# Designing a minibinder against a Halomonas HTH domain protein

The target is an HTH domain protein from Halomonas.

Target sequence: MSTASHTCDTDPSDPPPRRCPDLDVRDLEQRTRLMRIITRLIAISDLGSRDIARRAGLPMQKISDLLAGRLEQLTLDELRTLRRTIDPEFTAS

Starting binder sequence: SRAKFKKVKKRVEEYSKEVKEKLKKLKKKGRDVKKAESKFEIFESQFENFTGDDSKELDRLFYQALTIKEMAEDIQ

Computed backbone of the complex, before any changes:
Amino acid sequence: MSTASHTCDTDPSDPPPRRCPDLDVRDLEQRTRLMRIITRLIAISDLGSRDIARRAGLPMQKISDLLAGRLEQLTLDELRTLRRTIDPEFTAS
Amino acid sequence: SRAKFKKVKKRVEEYSKEVKEKLKKLKKKGRDVKKAESKFEIFESQFENFTGDDSKELDRLFYQALTIKEMAEDIQ
Repeated sequence: MSTASHTCDTDPSDPPPRRCPDLDVRDLEQRTRLMRIITRLIAISDLGSRDIARRAGLPMQKISDLLAGRLEQLTLDELRTLRRTIDPEFTAS
Repeated sequence: SRAKFKKVKKRVEEYSKEVKEKLKKLKKKGRDVKKAESKFEIFESQFENFTGDDSKELDRLFYQALTIKEMAEDIQ
């Protein structure tokens, strides 16, 4: 049996410590994928940038940055807000 | 931090190599790679001209590379 256990966030008293994955790269991957999802949702919805910005409470520049792929200009919190704004079924916040 | 910057840059380089090889294989199979190739050419030009330590510009390059990689994986 060669099943490897990956335990980054369990049992602080038992298993030997393991290094968590590189959080900087993982964060960038999360933001990239979320931006791709939001861009696809915008395209399906036919919503305009001005309408989306108004609903999300964000400046129109943030929508422009999203559509231009300027990852460094958007935080995860802003991306989550946009996702929630465009996908009303996700608004169980 | 300089270690973080190096890790991200290395990952961008890895994605770039993976995309290049993937698109080459898809093109040999006769798949339509025009959209992904166009984006990859823009990415390559920007990454080749990237000579500074600007982490914001590097994050943008990371976004482009991973996006193109996933586009290529979706090609039938």

All structures and outcomes described here come from computation, and none has been measured in the laboratory.

## The central aromatic contact and helix 1

Trial 1 makes Y63Q in binder helix 3, where Tyr63 rests against the target's Thr32, Met35, Gly69 and Leu71. The change seems to hurt predicted binding badly. No reliable bound structure emerges, probably because glutamine cannot cover this largely nonpolar patch as a ring does. The starting design remains the running best.

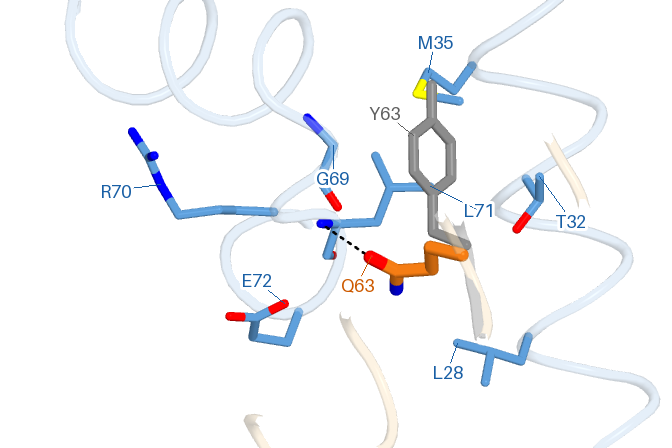
Y63Q near target Thr32, Met35, Gly69 and Leu71, with the old side chain in gray, the new one in orange and target residues in blue. In every panel, a dashed line is a polar contact in that particular model; the text goes by what most predictions agree on, which may be fewer bonds.

Trial 2 examines V8P + K56N. The binder's Val8, in helix 1, touches target Leu28, and its Lys56, in helix 3, touches target Glu72. Predicted binding is greatly diminished, and the binder has no dependable placement. Proline may disrupt helix 1, although its effect cannot be separated from the loss of the lysine.

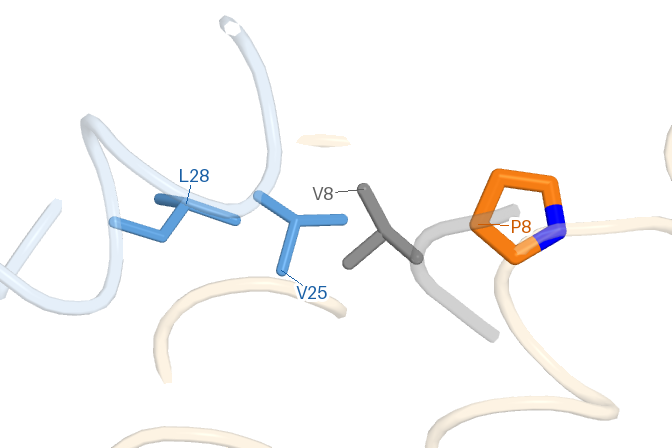
V8P, laid onto the earlier pose, beside target Val25 and Leu28.

The mutation in trial 3 is R11F, at a helix 1 arginine that lies against target Val25 and forms a salt bridge with Glu29. The modelled hold on the target is far looser, with no trustworthy complex. Phenylalanine offers packing surface but no charge, which suggests that the salt bridge matters.

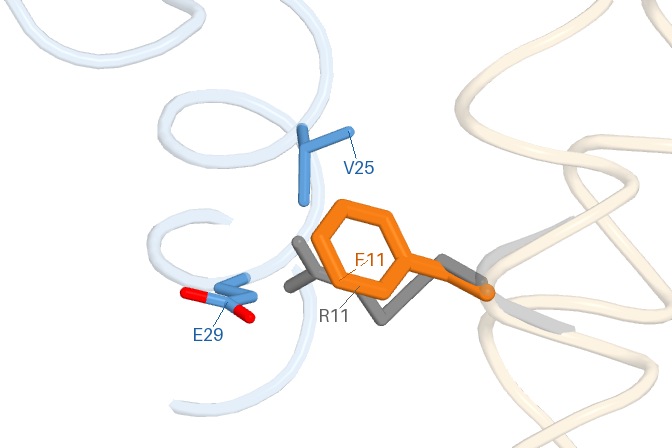
R11F, laid onto the earlier pose, beside target Val25 and Glu29.

Trial 4 makes K4R near the start of helix 1, where Lys4 leans on target Asp24. In the model, this renders the binder stickier toward the target. Arg4 only grazes target Asp24 and Leu28, while the distant binder Glu70 gains packing against target Arg36. These contacts do not fully explain the gain, though arginine's broad charged group may suit the acidic neighborhood of target Asp22 and Asp24. K4R is carried forward in the running best.

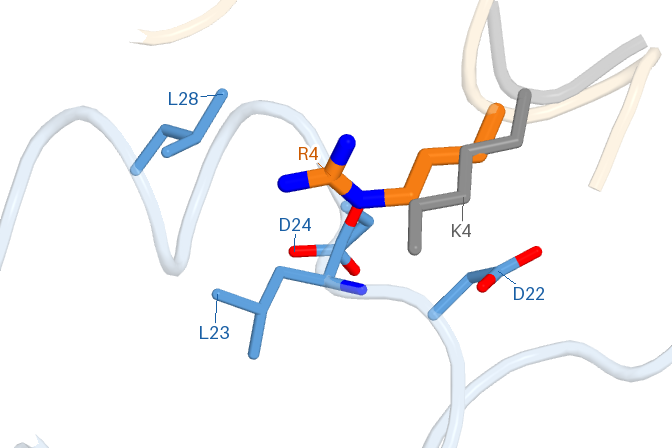
K4R near target Asp22, Leu23, Asp24 and Leu28, with the old binder laid onto the new pose.

Trial 5 replaces that lightly engaged arginine through R4I. Modelling suggests that the binder loses much of its affinity, and its position becomes uncertain. Isoleucine has neither the reach nor the positive charge that lysine and arginine share, and either loss could be responsible.

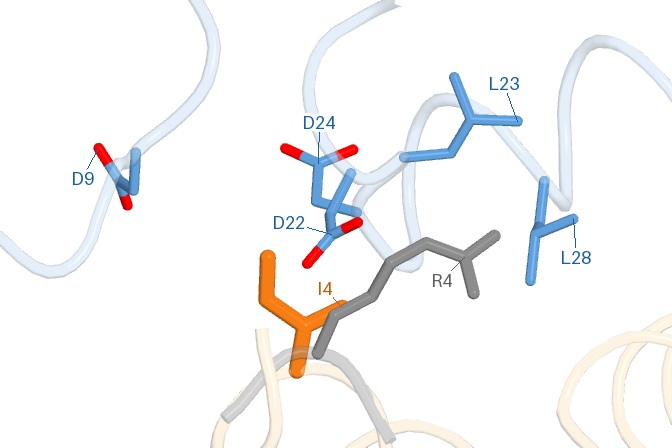
R4I, laid onto the earlier pose, near target Asp22, Leu23, Asp24 and Leu28.

## Around target Glu29 and the ends of the interface

Trial 6 makes F62I in helix 3, where Phe62 lies across the target's Val25, Leu28 and Glu29. The change appears very damaging to predicted binding, and no convincing complex forms. Since isoleucine is also hydrophobic, the size and flat shape of the ring are probably what count.

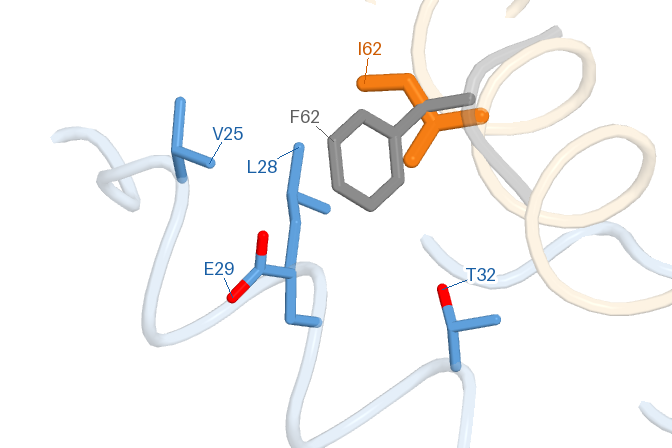
F62I, laid onto the earlier pose, facing target Val25, Leu28, Glu29 and Thr32.

Trial 7 examines Y15K, at a helix 1 tyrosine that hydrogen-bonds to target Glu29. Computed binding is sharply diminished, leaving no reliable contacts to inspect. Lysine could in principle pair with glutamate, but its flexible chain may be a poor substitute for a hydroxyl held on a rigid ring.

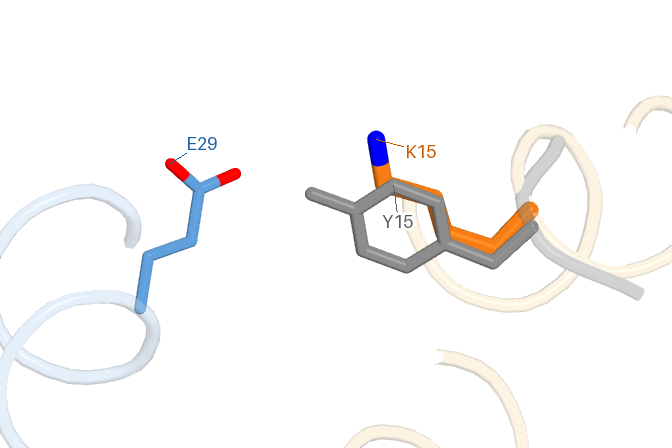
Y15K opposite target Glu29.

The mutations in trial 8 are S1Y + E70D. Binder Ser1 has no lasting contact with the target, whereas Glu70, in helix 3, lies against target Arg33 and Arg36 and forms a salt bridge with the former. The predicted hold is much looser, with no settled binding mode. Aspartate may be too short to reach the arginines, but the new tyrosine could also contribute.

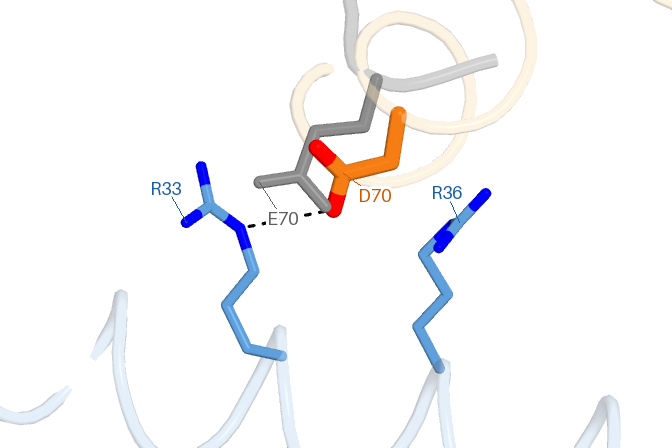
E70D beside target Arg33 and Arg36.

Trial 9 makes R4Q, at the arginine that brushes target Asp24 and Leu28. This renders the modelled binder far less sticky, and it cannot be placed with confidence. Glutamine is polar and fairly long but neutral, so the result points toward a need for positive charge.

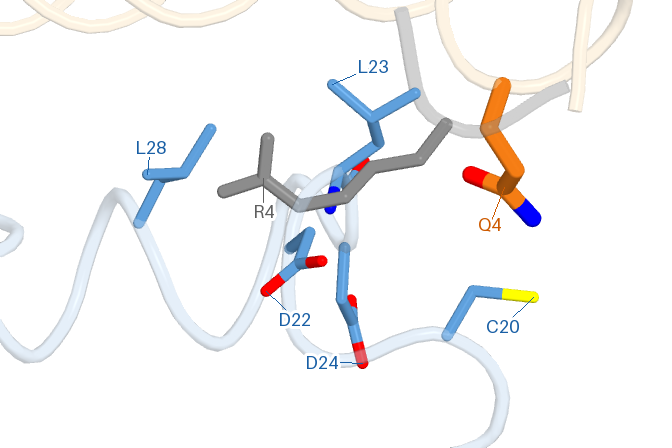
R4Q near target Asp22, Leu23, Asp24 and Leu28.

## The charged edges

Trial 10 combines K56E + R60Y in helix 3. Binder Lys56 touches target Glu72, while binder Arg60 forms a salt bridge with that glutamate and lies against the like-charged target Arg70. Modelling suggests that the binder loses affinity. Glu56 still touches target Glu72, now acid against acid, and Tyr60 settles against target Gly69. The new repulsion and the lost salt bridge probably outweigh any relief from separating the arginines.

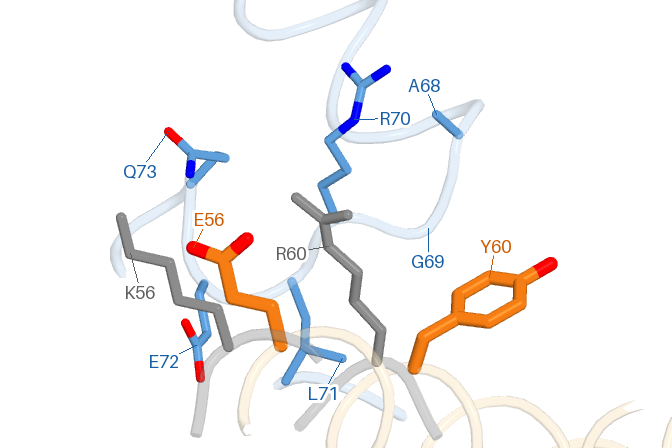
K56E + R60Y near target Gly69, Arg70, Leu71 and Glu72.

Trial 11 makes R4W + R60T, replacing both the arginine near target Asp24 and the one paired with target Glu72. The change seems to hurt predicted binding severely, and no credible complex results. Each mutation removes a positive charge near an acidic target residue, so either could be the cause.

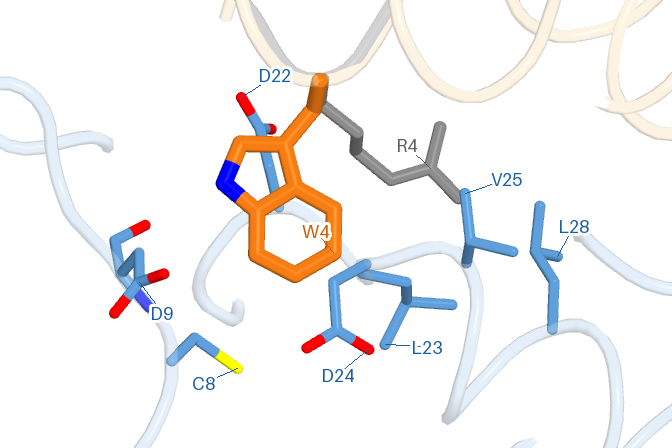
R4W, laid onto the earlier pose, near target Asp22, Leu23, Asp24, Val25 and Leu28.

Trial 12 examines F62A, at the ring that covers target Val25, Leu28 and Glu29. Predicted binding is strongly diminished, with no well-defined placement. Alanine presumably leaves that surface uncovered, which agrees with the need for a large ring inferred from isoleucine.

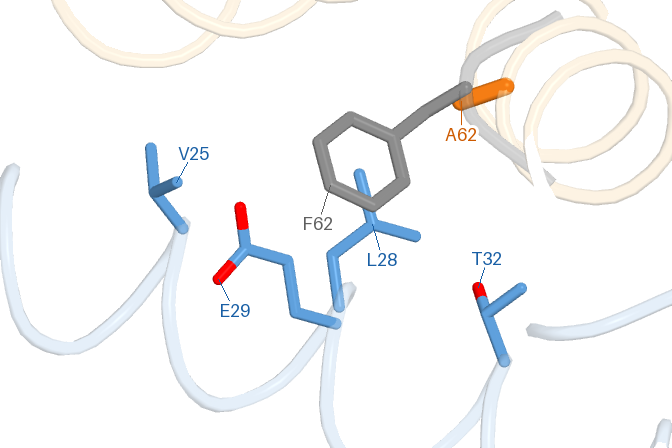
F62A facing target Val25, Leu28, Glu29 and Thr32.

The mutations in trial 13 are K7V + R60D. Binder Lys7, in helix 1, only skims target Val25, and Arg60 meets target Arg70 and Glu72. The computed hold is looser. Val7 finds target Pro21, while Asp60 puts a negative charge close to target Glu72. Trading a salt bridge for repulsion is a plausible cause, although the two mutations are not tested separately.

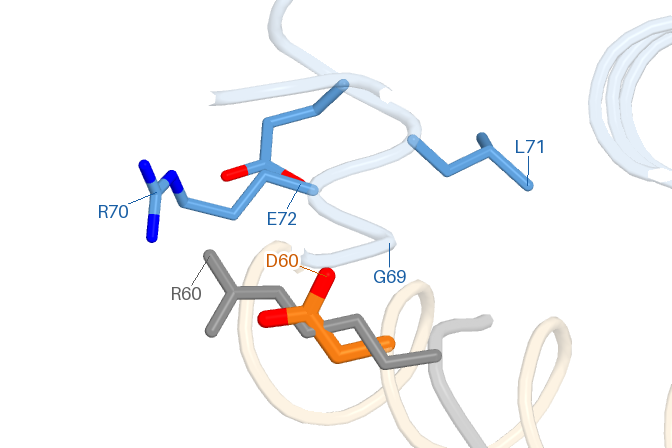
R60D near target Gly69, Arg70, Leu71 and Glu72.

Trial 14 makes S1A + R60E, changing the unengaged terminal serine and the arginine that bridges to target Glu72. The pair renders the binder much less sticky in the model, and no reliable complex is found. Repulsion from target Glu72 is again a likely factor, but no contacts are available to explain why the loss exceeds that of the aspartate variant.

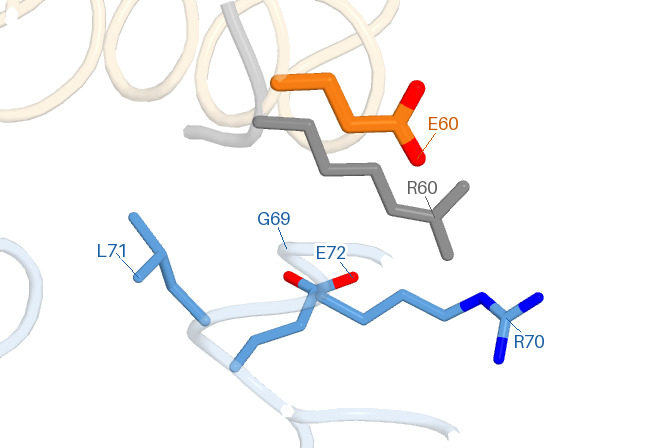
R60E near target Gly69, Arg70, Leu71 and Glu72.

Trial 15 makes E70P, at the glutamate that meets target Arg33 and Arg36. Modelling suggests a large loss of affinity, with the bound arrangement left unresolved. Proline removes the negative charge and, lacking a backbone NH, probably distorts helix 3 as well. The running best still carries only K4R.

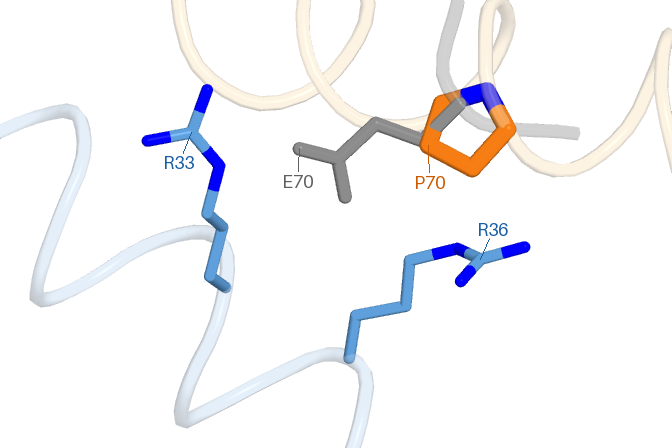
E70P, laid onto the earlier pose, beside target Arg33 and Arg36.

## The packing face of helix 3 and the tip of helix 1

Trial 16 makes D59L + L66Y in helix 3. Binder Asp59 touches target Leu28, and binder Leu66 touches target Glu29 and Thr32. The change seems to help predicted binding greatly. Leu59 spans target Leu28 and Glu72, and Tyr66 lies against target Thr32, Arg33 and Arg36. Leucine is probably a better neighbor for a hydrophobic side chain than aspartate, and an aromatic ring can sit favorably against arginines, but neither mutation can be credited alone.

Other contacts adjust too. Binder Tyr63 gains packing and a hydrogen bond with target Arg36, and binder Val8 reaches target Leu23. Meanwhile, binder Phe62 leaves target Val25, and binder Glu70 gives up target Arg33. Both mutations join K4R in the running best.

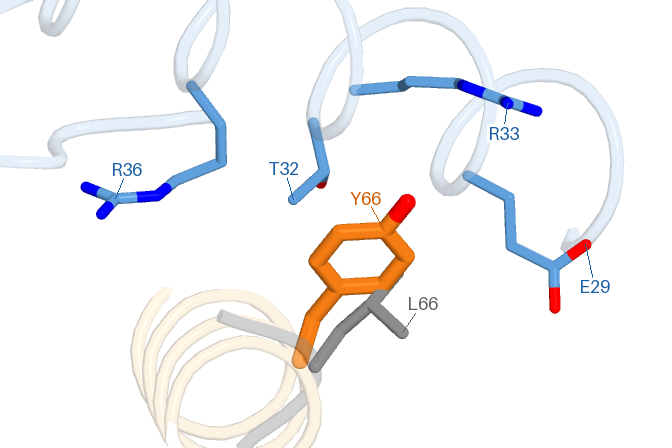
L66Y beside target Glu29, Thr32, Arg33 and Arg36.

Trial 17 examines F62Y + Y63F. Binder Phe62 now touches target Leu28 and Glu29, while Tyr63 covers target Thr32, Met35, Arg36, Gly69 and Leu71 and hydrogen-bonds to Arg36. Predicted binding is greatly diminished. The binder shifts, leaving Tyr62 on target Leu28 alone and moving Phe63 onto target Leu28, Arg31, Thr32, Leu71 and Glu72. Some contacts appear elsewhere, but binder Tyr15 loses target Glu29 and binder Arg11 loses target Val25. Moving a hydroxyl from one ring to its neighbor apparently upsets the fit of both helices.

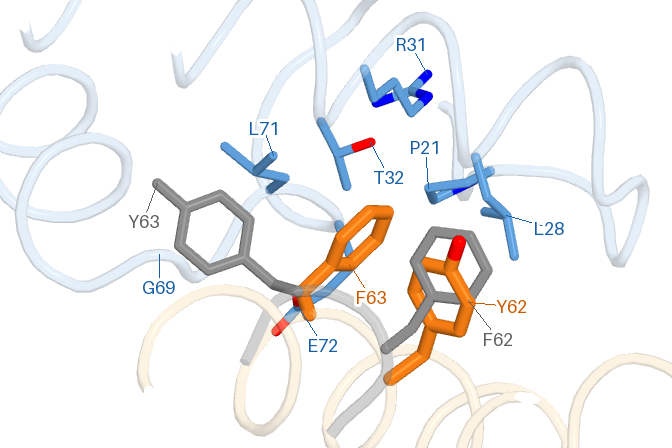
F62Y + Y63F near target Leu28, Arg31, Thr32, Leu71 and Glu72.

The mutation in trial 18 is R4L, at an arginine that now rests on target Leu23. The predicted hold is far looser. Leu4 keeps that contact, yet the distant hydrogen bond between binder Tyr63 and target Arg36 disappears. Local packing does not explain the loss, which again suggests a role for positive charge at position 4.

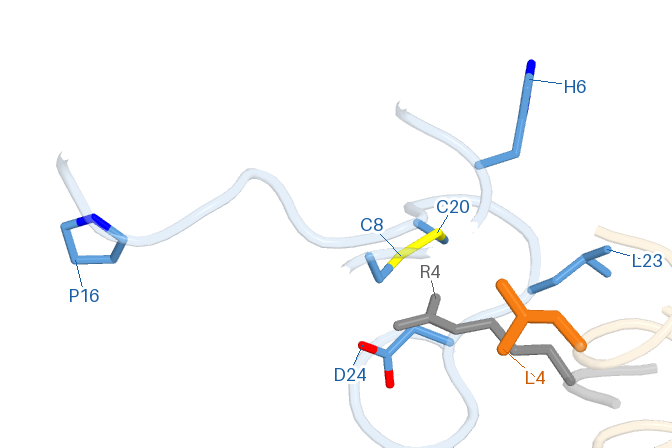
R4L near target Cys20, Leu23 and Asp24.

Trial 19 makes Y63F alone, at the tyrosine that hydrogen-bonds to target Arg36. In the model, this renders the binder less sticky. Phe63 retains target Thr32, Met35, Gly69 and Leu71 but loses Arg36, and binder Glu70 loses a salt bridge with target Arg40. Taken with the larger loss for glutamine in the starting design, this suggests that the ring supplies the main packing and the hydroxyl adds to it. Tyr63 is kept.

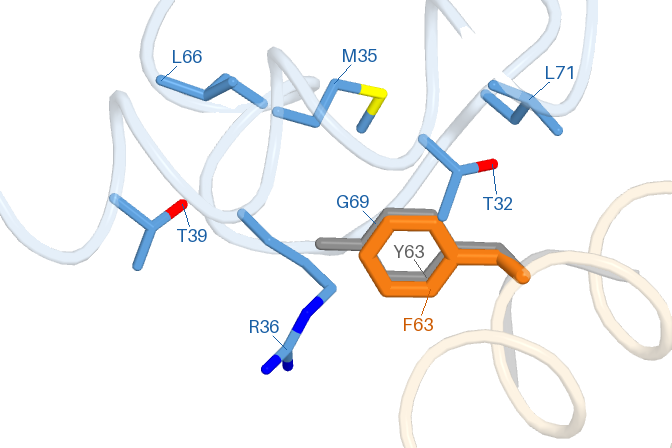
Y63F beside target Thr32, Met35, Arg36, Gly69 and Leu71.

## The interface as a whole

The best design overall comes from trial 16 and carries K4R + D59L + L66Y. It is predicted to bind far better than the starting design, through a confidently modelled interface.

Final binder sequence: SRARFKKVKKRVEEYSKEVKEKLKKLKKKGRDVKKAESKFEIFESQFENFTGDDSKELLRLFYQAYTIKEMAEDIQ

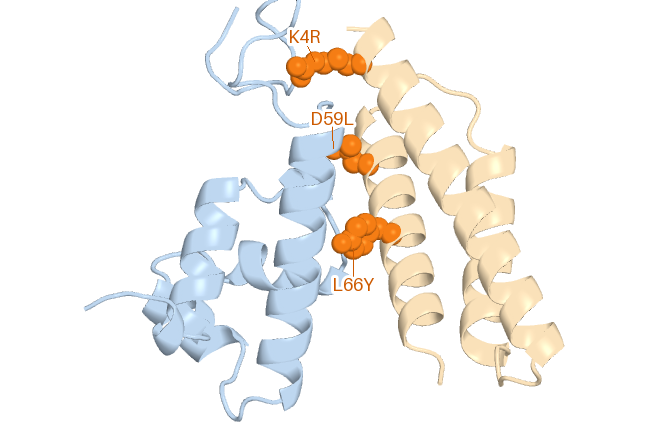
The final complex, with the target in pale blue, the binder in pale orange and side chains that differ from the start as orange spheres.

The predictions favor a binder with an aromatic center on helix 3. Position 62 suits phenylalanine, lying over target Leu28 and Glu29. Position 63 suits tyrosine, which covers the patch around target Met35 and Leu71 and hydrogen-bonds to Arg36. Leucine at 59 and tyrosine at 66, favored as a pair, extend this surface toward target Glu72 on one side and Arg33 and Arg36 on the other.

Around that center, the predictions favor complementary polar groups. On binder helix 1, Arg11 and Tyr15 engage target Glu29, Val8 covers target Leu23 and Leu28, and position 4 prefers a positive side chain, with arginine ahead of lysine. On binder helix 3, Lys56 and Arg60 face target Glu72, although the evidence for them comes only from paired mutations. Farther along, the acidic Glu70 pairs with target Arg36 and Arg40, and the binder's untested Asp74 also pairs with Arg40.

The predictions disfavor nonaromatic replacements at binder positions 62 and 63, neutral residues at 4, acids at 56 or 60, and prolines within the contacting helices. They also argue against replacing the partners of target Glu29 or shortening the acid at position 70, though that last change is tested only alongside another.